Q: The target is a PIN domain-containing protein from Thiotrichaceae.

Target sequence: MLLDSNILIYASKASPFQDKATEFLCNPEACISAITYLEVLGYHKLGTDEKAAIEAMISRIEMYPISNQIIQMATELRQQKSISLGDAIIAATALHYQQPIVTANVQDFKYLEGIQLINPLEK

Starting minibinder: NKIIKYLKKILKNKSEKERIKIFSKLMSDLAKYIRYLKKKGVSKEEVELVKKVFKYIKKILIALFGSKKVNKEFDFLEDLINIYLN

This is the structural model for those sequences.
Amino acid sequence: MLLDSNILIYASKASPFQDKATEFLCNPEACISAITYLEVLGYHKLGTDEKAAIEAMISRIEMYPISNQIIQMATELRQQKSISLGDAIIAATALHYQQPIVTANVQDFKYLEGIQLINPLEK
Amino acid sequence: NKIIKYLKKILKNKSEKERIKIFSKLMSDLAKYIRYLKKKGVSKEEVELVKKVFKYIKKILIALFGSKKVNKEFDFLEDLINIYLN
């Protein structure tokens, strides 16, 4: 299952969603895109303890590269729909590796064909 | 021992998906406990006790779920103890 950046952020901060996000992070099948590394660890307002916790999380999760094939797939997706660069890369990665996307922003992905979604905030 | 044998029997009746879900929730509950201890504040002696207890829990979980996935996920928990309870 491919975790979006908000899952890592929720697991790193006190919030009502922290325990559930941590449950997804501790699933042995959890993976991320390399774009998620950039989105989360590239945030300039990240606190010292939060950064260290995220680094610990990422160090044990499989990270998929942004290959030329992923870029080509993401390009085609963006030609068909108005989606962000990050979301297009995540969607292309999920399609290529046949992984569901774990995201609370279901509407960003739900109209893309072949995408399976898991909303961590649903019971 | 007897407790481990009983727990193995219960887990044996679960599907692979259900065992993964149980494991993931146990890891999340342990992380929640570490965050609780950060909020509460703990002495240096209490941190050493927590590390000792977590080593015993790790051994039990290896017996139940196998060393590969437990070692991977427990590295994260050990990092959290050092980050939050330092």
């Amino acid at each position: 299952m491919l975790l979006d950046s908000n899952i890592l952020i929720y697991a790193s901060k006190a919030s009502p969603f922290q325990d559930k996000a941590t449950e997804f992070l501790c699933n042995p099948e959890a993976c991320i895109s390399a774009i998620t590394y950039l989105e989360v660890l590239g945030y300039h307002k990240l606190g010292t303890d939060e950064k260290a916790a995220i680094e610990a999380m990422i160090s044990r999760i499989e990270m998929y590269p942004i290959s030329n094939q992923i870029i080509q797939m993401a390009t085609e997706l963006r030609q068909q729909k108005s989606i962000s660069l990050g979301d297009a890369i995540i969607a292309a990665t999920a399609l290529h590796y046949q992984q569901p996307i774990v995201t609370a922003n279901v509407q960003d992905f739900k109209y893309l064909e072949g995408i399976q979604l898991i909303n961590p905030l649903e019971k | 021992n007897k407790i481990i044998k009983y727990l193995k029997k219960i887990l044996k009746n679960k599907s692979e998906k259900e065992r993964i879900k149980i494991f993931s929730k146990l890891m999340s509950d342990l992380a929640k406990y570490i965050r609780y201890l950060k909020k509460k504040g703990v002495s240096k002696e209490e941190v050493e006790l927590v590390k000792k207890v977590f080593k015993y829990i790790k051994k039990i979980l290896i017996a139940l779920f196998g060393s590969k996935k437990v070692n991977k996920e427990f590295d994260f928990l050990e990092d959290l103890i050092n980050i939050y309870l330092n």

A: All structures and binding outcomes here are predictions, untested by experiment.

Q: The first variant combines I20L in the binder's helix 2 with L80Y in its helix 4. I20 grazes the target loop at N27, P28 and E29, and L80 grazes target A53. What happens?

A: Predicted binding is reduced, and the starting design remains the reference, the best so far. The variant cannot be placed reliably on the target, so contacts offer no explanation, and either change could be responsible.

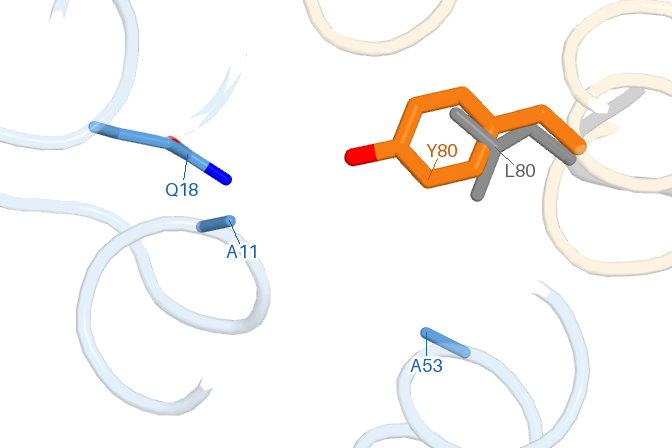
L80Y near target A11, Q18 and A53, with the old side chain gray, the new one orange and target residues blue. These views use one predicted model apiece and draw its polar contacts as dashes; a bond that most other predictions lack is treated as absent in the text.

Q: What about Y84S, in helix 4? The tyrosine lightly brushes target S12, D49 and A53.

A: This is expected to be a weaker binder and is dropped. Its placement is uncertain, though the loss suggests that the large ring matters more than its light contacts imply.

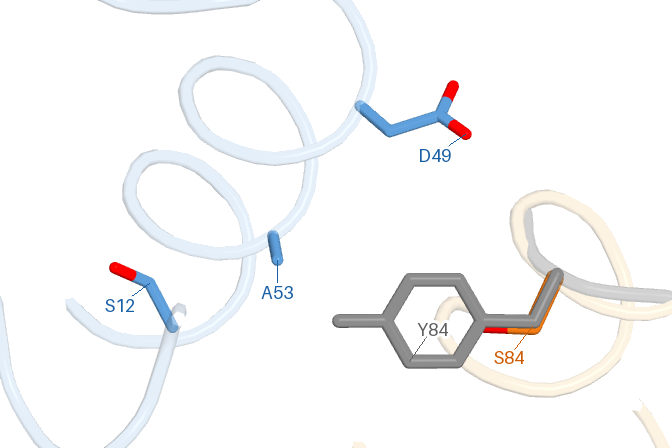
Y84S laid onto the earlier design's pose, with target S12, D49 and A53.

Q: K69, also in helix 4, rests against target P28. How does K69W fare?

A: It brings a large predicted gain and becomes the reference. W69 meets the same proline, and a broad aromatic face probably covers that nonpolar ring better than a flexible, charged lysine. Binder I20 also settles against target E29, although binder E16 now sits near that like charge.

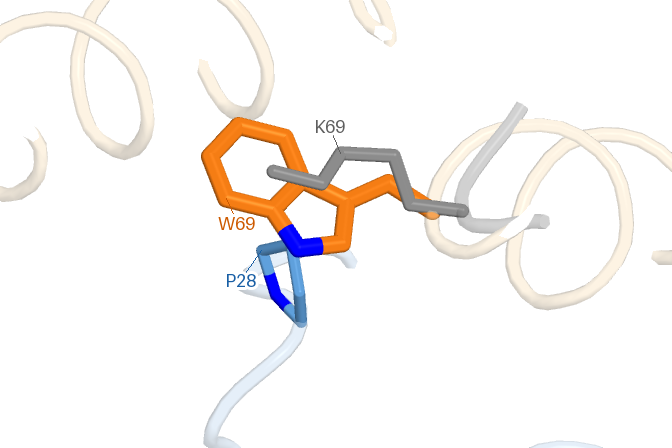
K69W beside target P28.

Q: S24 in helix 2 lies against target E23 and N27. What does S24A do?

A: Predicted binding is essentially unchanged, and the reference keeps serine. Alanine touches the same residues, so the hydroxyl seems to add little.

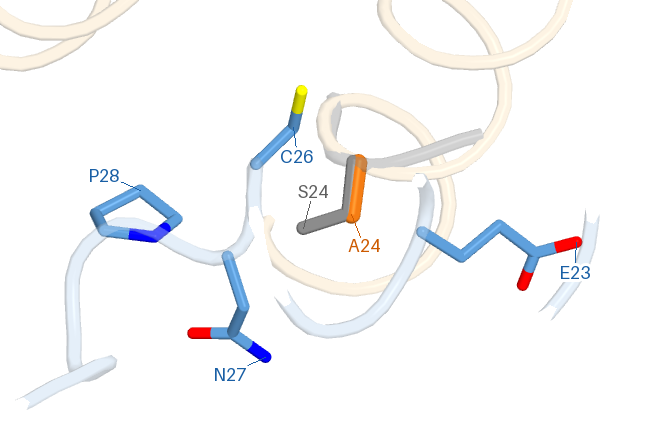
S24A with target E23, C26, N27 and P28.

Q: Take I20N with K32S, both in helix 2. I20 touches target E29, while K32 lies against target D19 and forms a salt bridge with it.

A: The pair is predicted to destabilize the complex and is set aside. N20 touches target P28 and hydrogen-bonds to E29, while S32 hydrogen-bonds to D19. A neutral hydroxyl may be a poor substitute for the charge pair, but the two changes cannot be separated.

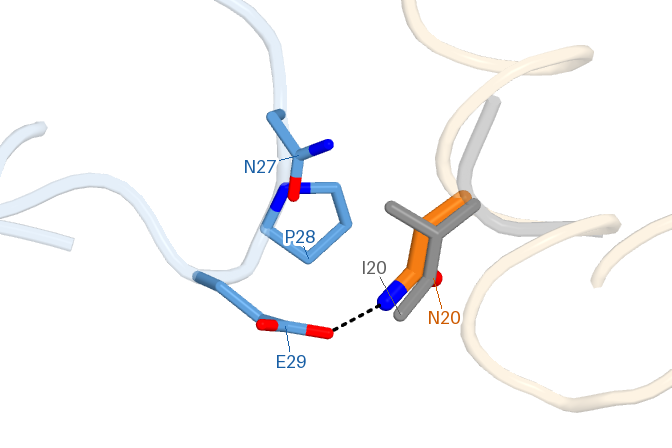
I20N by target N27, P28 and E29.

Q: And K72Y with E73A, in helix 4? In the reference, K72 hydrogen-bonds to the backbone of target P28, and E73 touches target C26.

A: Predicted binding is improved, and both changes enter the reference. Y72 hydrogen-bonds to the target's L25 backbone and lies across C26, N27, P28, R60 and I61, while A73 still touches C26. Tyrosine plausibly suits this spot by offering both a broad ring and a hydroxyl, though this variant alone cannot divide the credit.

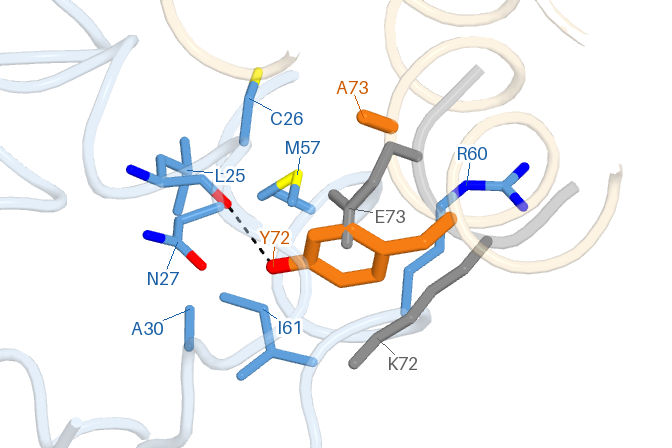
K72Y and E73A with target L25, C26, N27, M57, R60 and I61.

Q: One turn along, F76 contacts target L25, A56 and M57. What comes of F76W?

A: The result is expected to be a stronger binder, and it becomes the reference. W76 keeps those contacts, adds target T22 and C26, and hydrogen-bonds to the backbone of A53. The larger ring probably fills this mostly nonpolar patch better, and its NH supplies a donor that phenylalanine lacks.

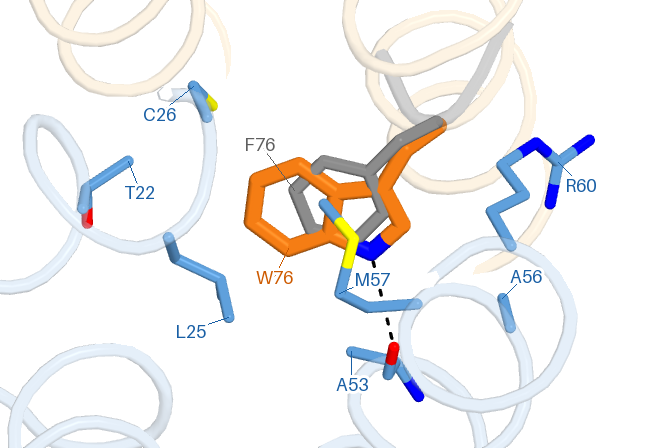
F76W among target T22, L25, C26, A53, A56 and M57.

Q: Y72 now touches target C26, N27, P28, M57, R60 and I61, and bonds to the L25 backbone. What if Y72K restores the lysine?

A: There is a large predicted loss, so tyrosine stays. Lysine hydrogen-bonds to the target backbone at L25 and N27 and touches C26, but gives up the remaining contacts. Since A73 is still present, this isolates position 72 and suggests that the ring's coverage matters more than hydrogen bonding alone.

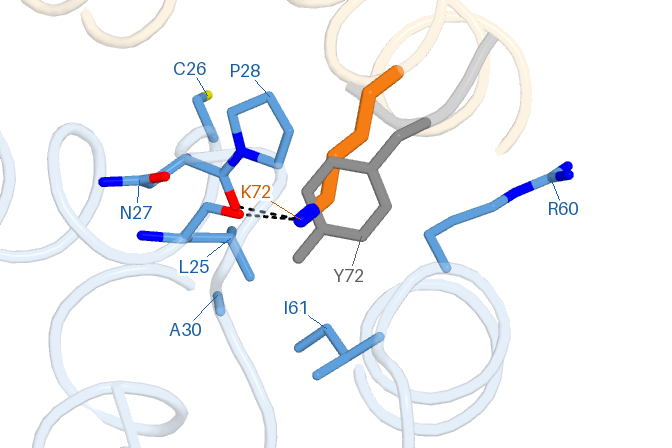
Y72K with target L25, C26, N27, P28, R60 and I61.

Q: Back in helix 2, I20 sits against target P28 and E29. How does I20F compare?

A: Predicted binding is sharply reduced, and isoleucine is retained. F20 touches target N27 and P28 but leaves E29. The rigid ring may fit this stretch of loop less well, although such a modest shift in contacts hardly explains the size of the loss.

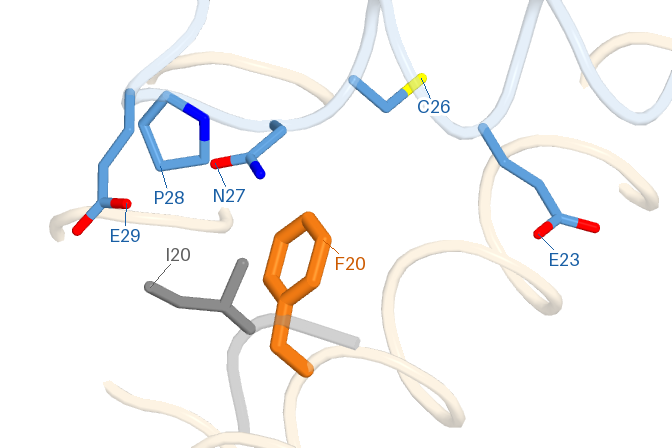
I20F by target E23, C26, N27, P28 and E29.

Q: Consider K38M with Y84P. K38, in helix 2, forms a salt bridge with target D49, and Y84 now rests on target D49 and A53.

A: This is expected to be a much weaker binder and is not kept. Neither new residue holds a steady target contact, and binder Y72 loses target M57 and R60. Methionine cannot pair with a charge, and proline may disturb the end of the helix, so both could contribute.

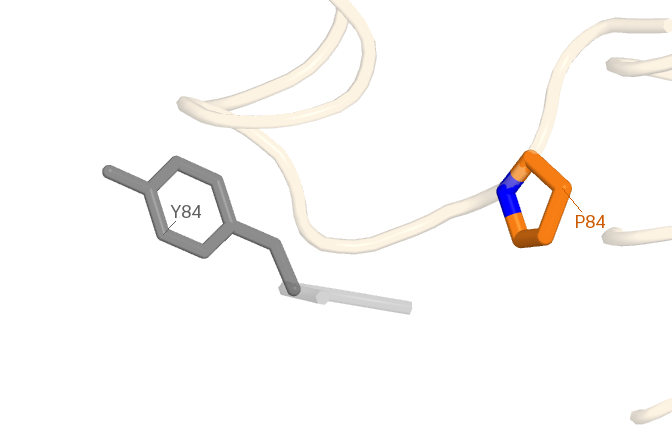
Y84P, with the old binder laid onto the new pose and no target residue close enough to draw.

Q: What about I20N with R35W, in helix 2? I20 touches target P28 and E29. R35 lies along target Q18, hydrogen-bonds to it and forms a salt bridge with D19.

A: The pair gives a large predicted loss, and the reference stands. No dependable binding arrangement emerges. Tryptophan cannot replace arginine's attraction to D19, but I20N also appears in an earlier losing pair, so the cause is unresolved.

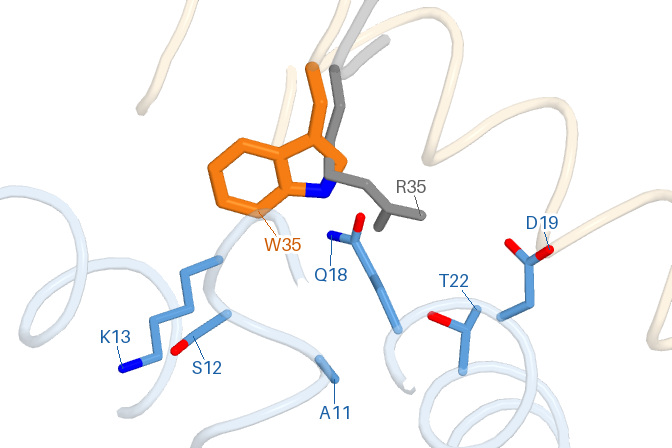
R35W with target A11, S12, K13, Q18, D19 and T22.

Q: Near the end of helix 4, I83 contacts target D49 and A52. How does I83M do?

A: Predicted binding is reduced, so I83 remains. Methionine touches A52 but not D49, and binder D79 loses contact with target A56. The compact, branched isoleucine probably seats this end of the helix better than a flexible chain.

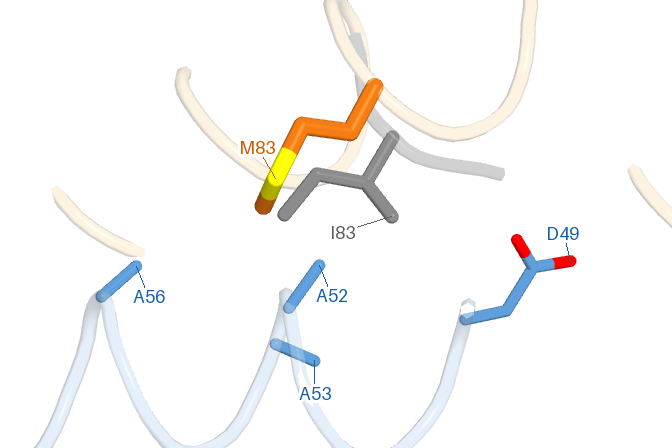
I83M near target D49, A52, A53 and A56.

Q: Suppose F23M and L80M come together. F23, in helix 2, rests on target P28, and L80 on target A53.

A: They are predicted to destabilize the complex greatly, and neither is adopted. M23 only skims target C26 and P28, and M80 makes no lasting contact. Both sites stay hydrophobic, which suggests that shape matters too, though each change's share is unknown.

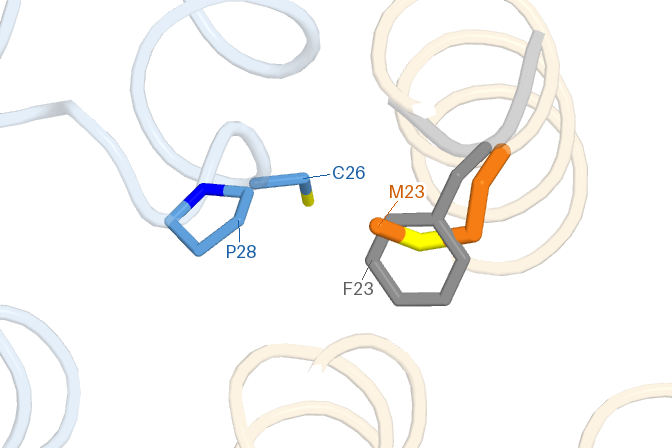
F23M beside target C26 and P28.

Q: And A31L with Y84F? A31, in helix 2, just brushes target T22, while Y84 lies against target D49 and A53.

A: Predicted binding falls steeply, leaving the reference as it is. L31 reaches target Q18, and F84 keeps the tyrosine's contacts. Elsewhere in helix 2, K25 and S28 gain interactions with target D19, while I20 loses target E29. The bulkier leucine may shift that helix, but the missing hydroxyl at 84 could also matter.

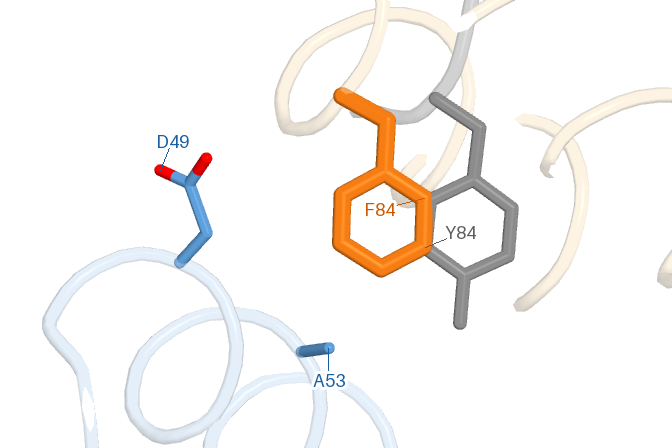
Y84F with target D49 and A53.

Q: Take W76Y with Y84L. W76 covers target T22, L25, C26, A56 and M57 and bonds to the A53 backbone, while Y84 touches target D49 and A53.

A: A much weaker binder is expected, so both changes are discarded. Y76 loses T22 and the backbone hydrogen bond, L84 only grazes D49, and binder L80 also loses A53. This fits the earlier preference for tryptophan at 76, but cannot be blamed on that position alone.

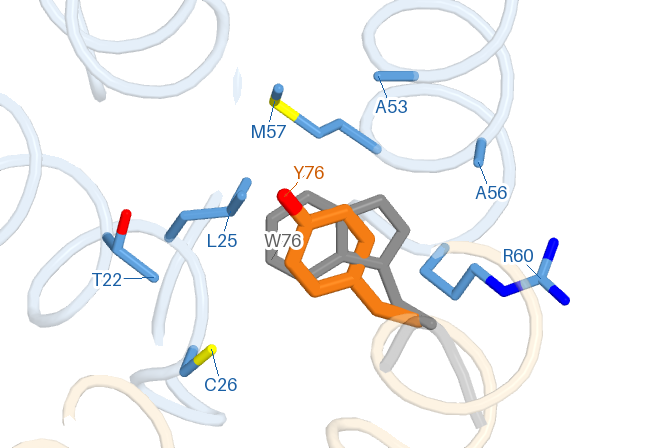
W76Y among target T22, L25, C26, A53, A56 and M57.

Q: K25 in helix 2 touches target E23. What does K25H do?

A: Predicted binding stays about level, and the reference keeps lysine. Histidine maintains the contact and adds a hydrogen bond to E23, perhaps gaining little because water competes for such polar groups.

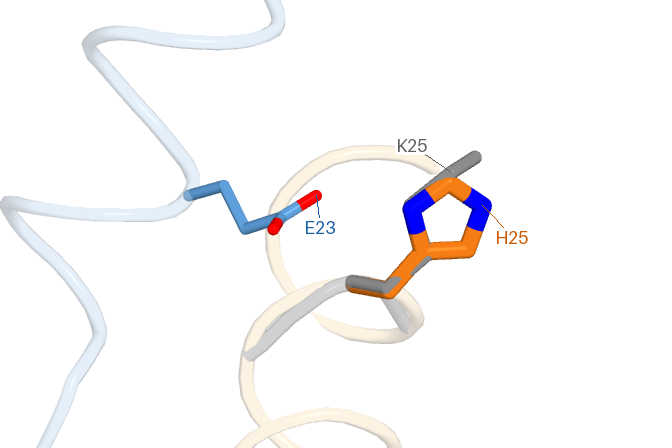
K25H beside target E23.

Q: Which design is best overall?

A: The one carrying K69W, K72Y, E73A and F76W. It is expected to be a much stronger binder than the starting design, and its interface is modelled with confidence.

Final sequence: NKIIKYLKKILKNKSEKERIKIFSKLMSDLAKYIRYLKKKGVSKEEVELVKKVFKYIKKILIALFGSKWVNYAFDWLEDLINIYLN

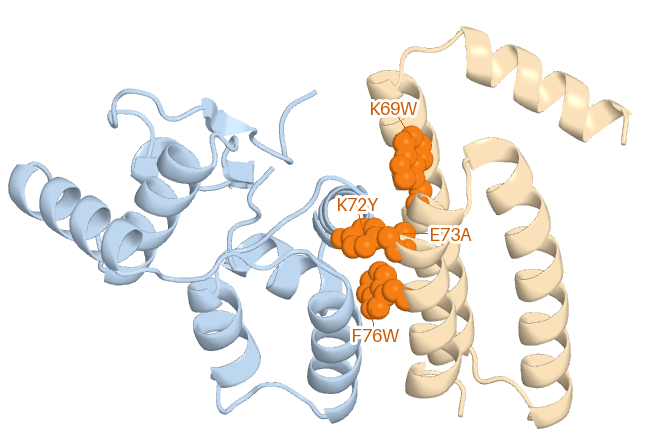
The final complex, with the target pale blue, the binder pale orange and side chains that differ from the start as orange spheres.

Q: What does this target want from a binder?

A: The predictions chiefly favor large aromatic residues along the binder's helix 4. W69 covers target P28. Y72 spans the target's C26 to P28 stretch and M57, R60 and I61, and W76 covers the patch around L25, A56 and M57. Both of these also hydrogen-bond to the target backbone. Alanine is accommodated at binder position 73, though its own effect is unknown.

They also favor keeping the binder's branched I20 by the target loop, and I83 and Y84 near target D49. With less certainty, because the evidence comes from paired changes, they support retaining F23, L80 and a small A31, along with positive K32 and R35 facing target D19 and K38 facing D49. Binder positions 24 and 25 tolerate alanine and histidine, respectively.

The clearest things to avoid in the binder are lysine at 69 or 72, phenylalanine at 20, methionine at 83 and serine at 84. Overall, the predictions favor well-fitted rings over the target's nonpolar surface, while an extra hydrogen bond alone is no guarantee of a gain.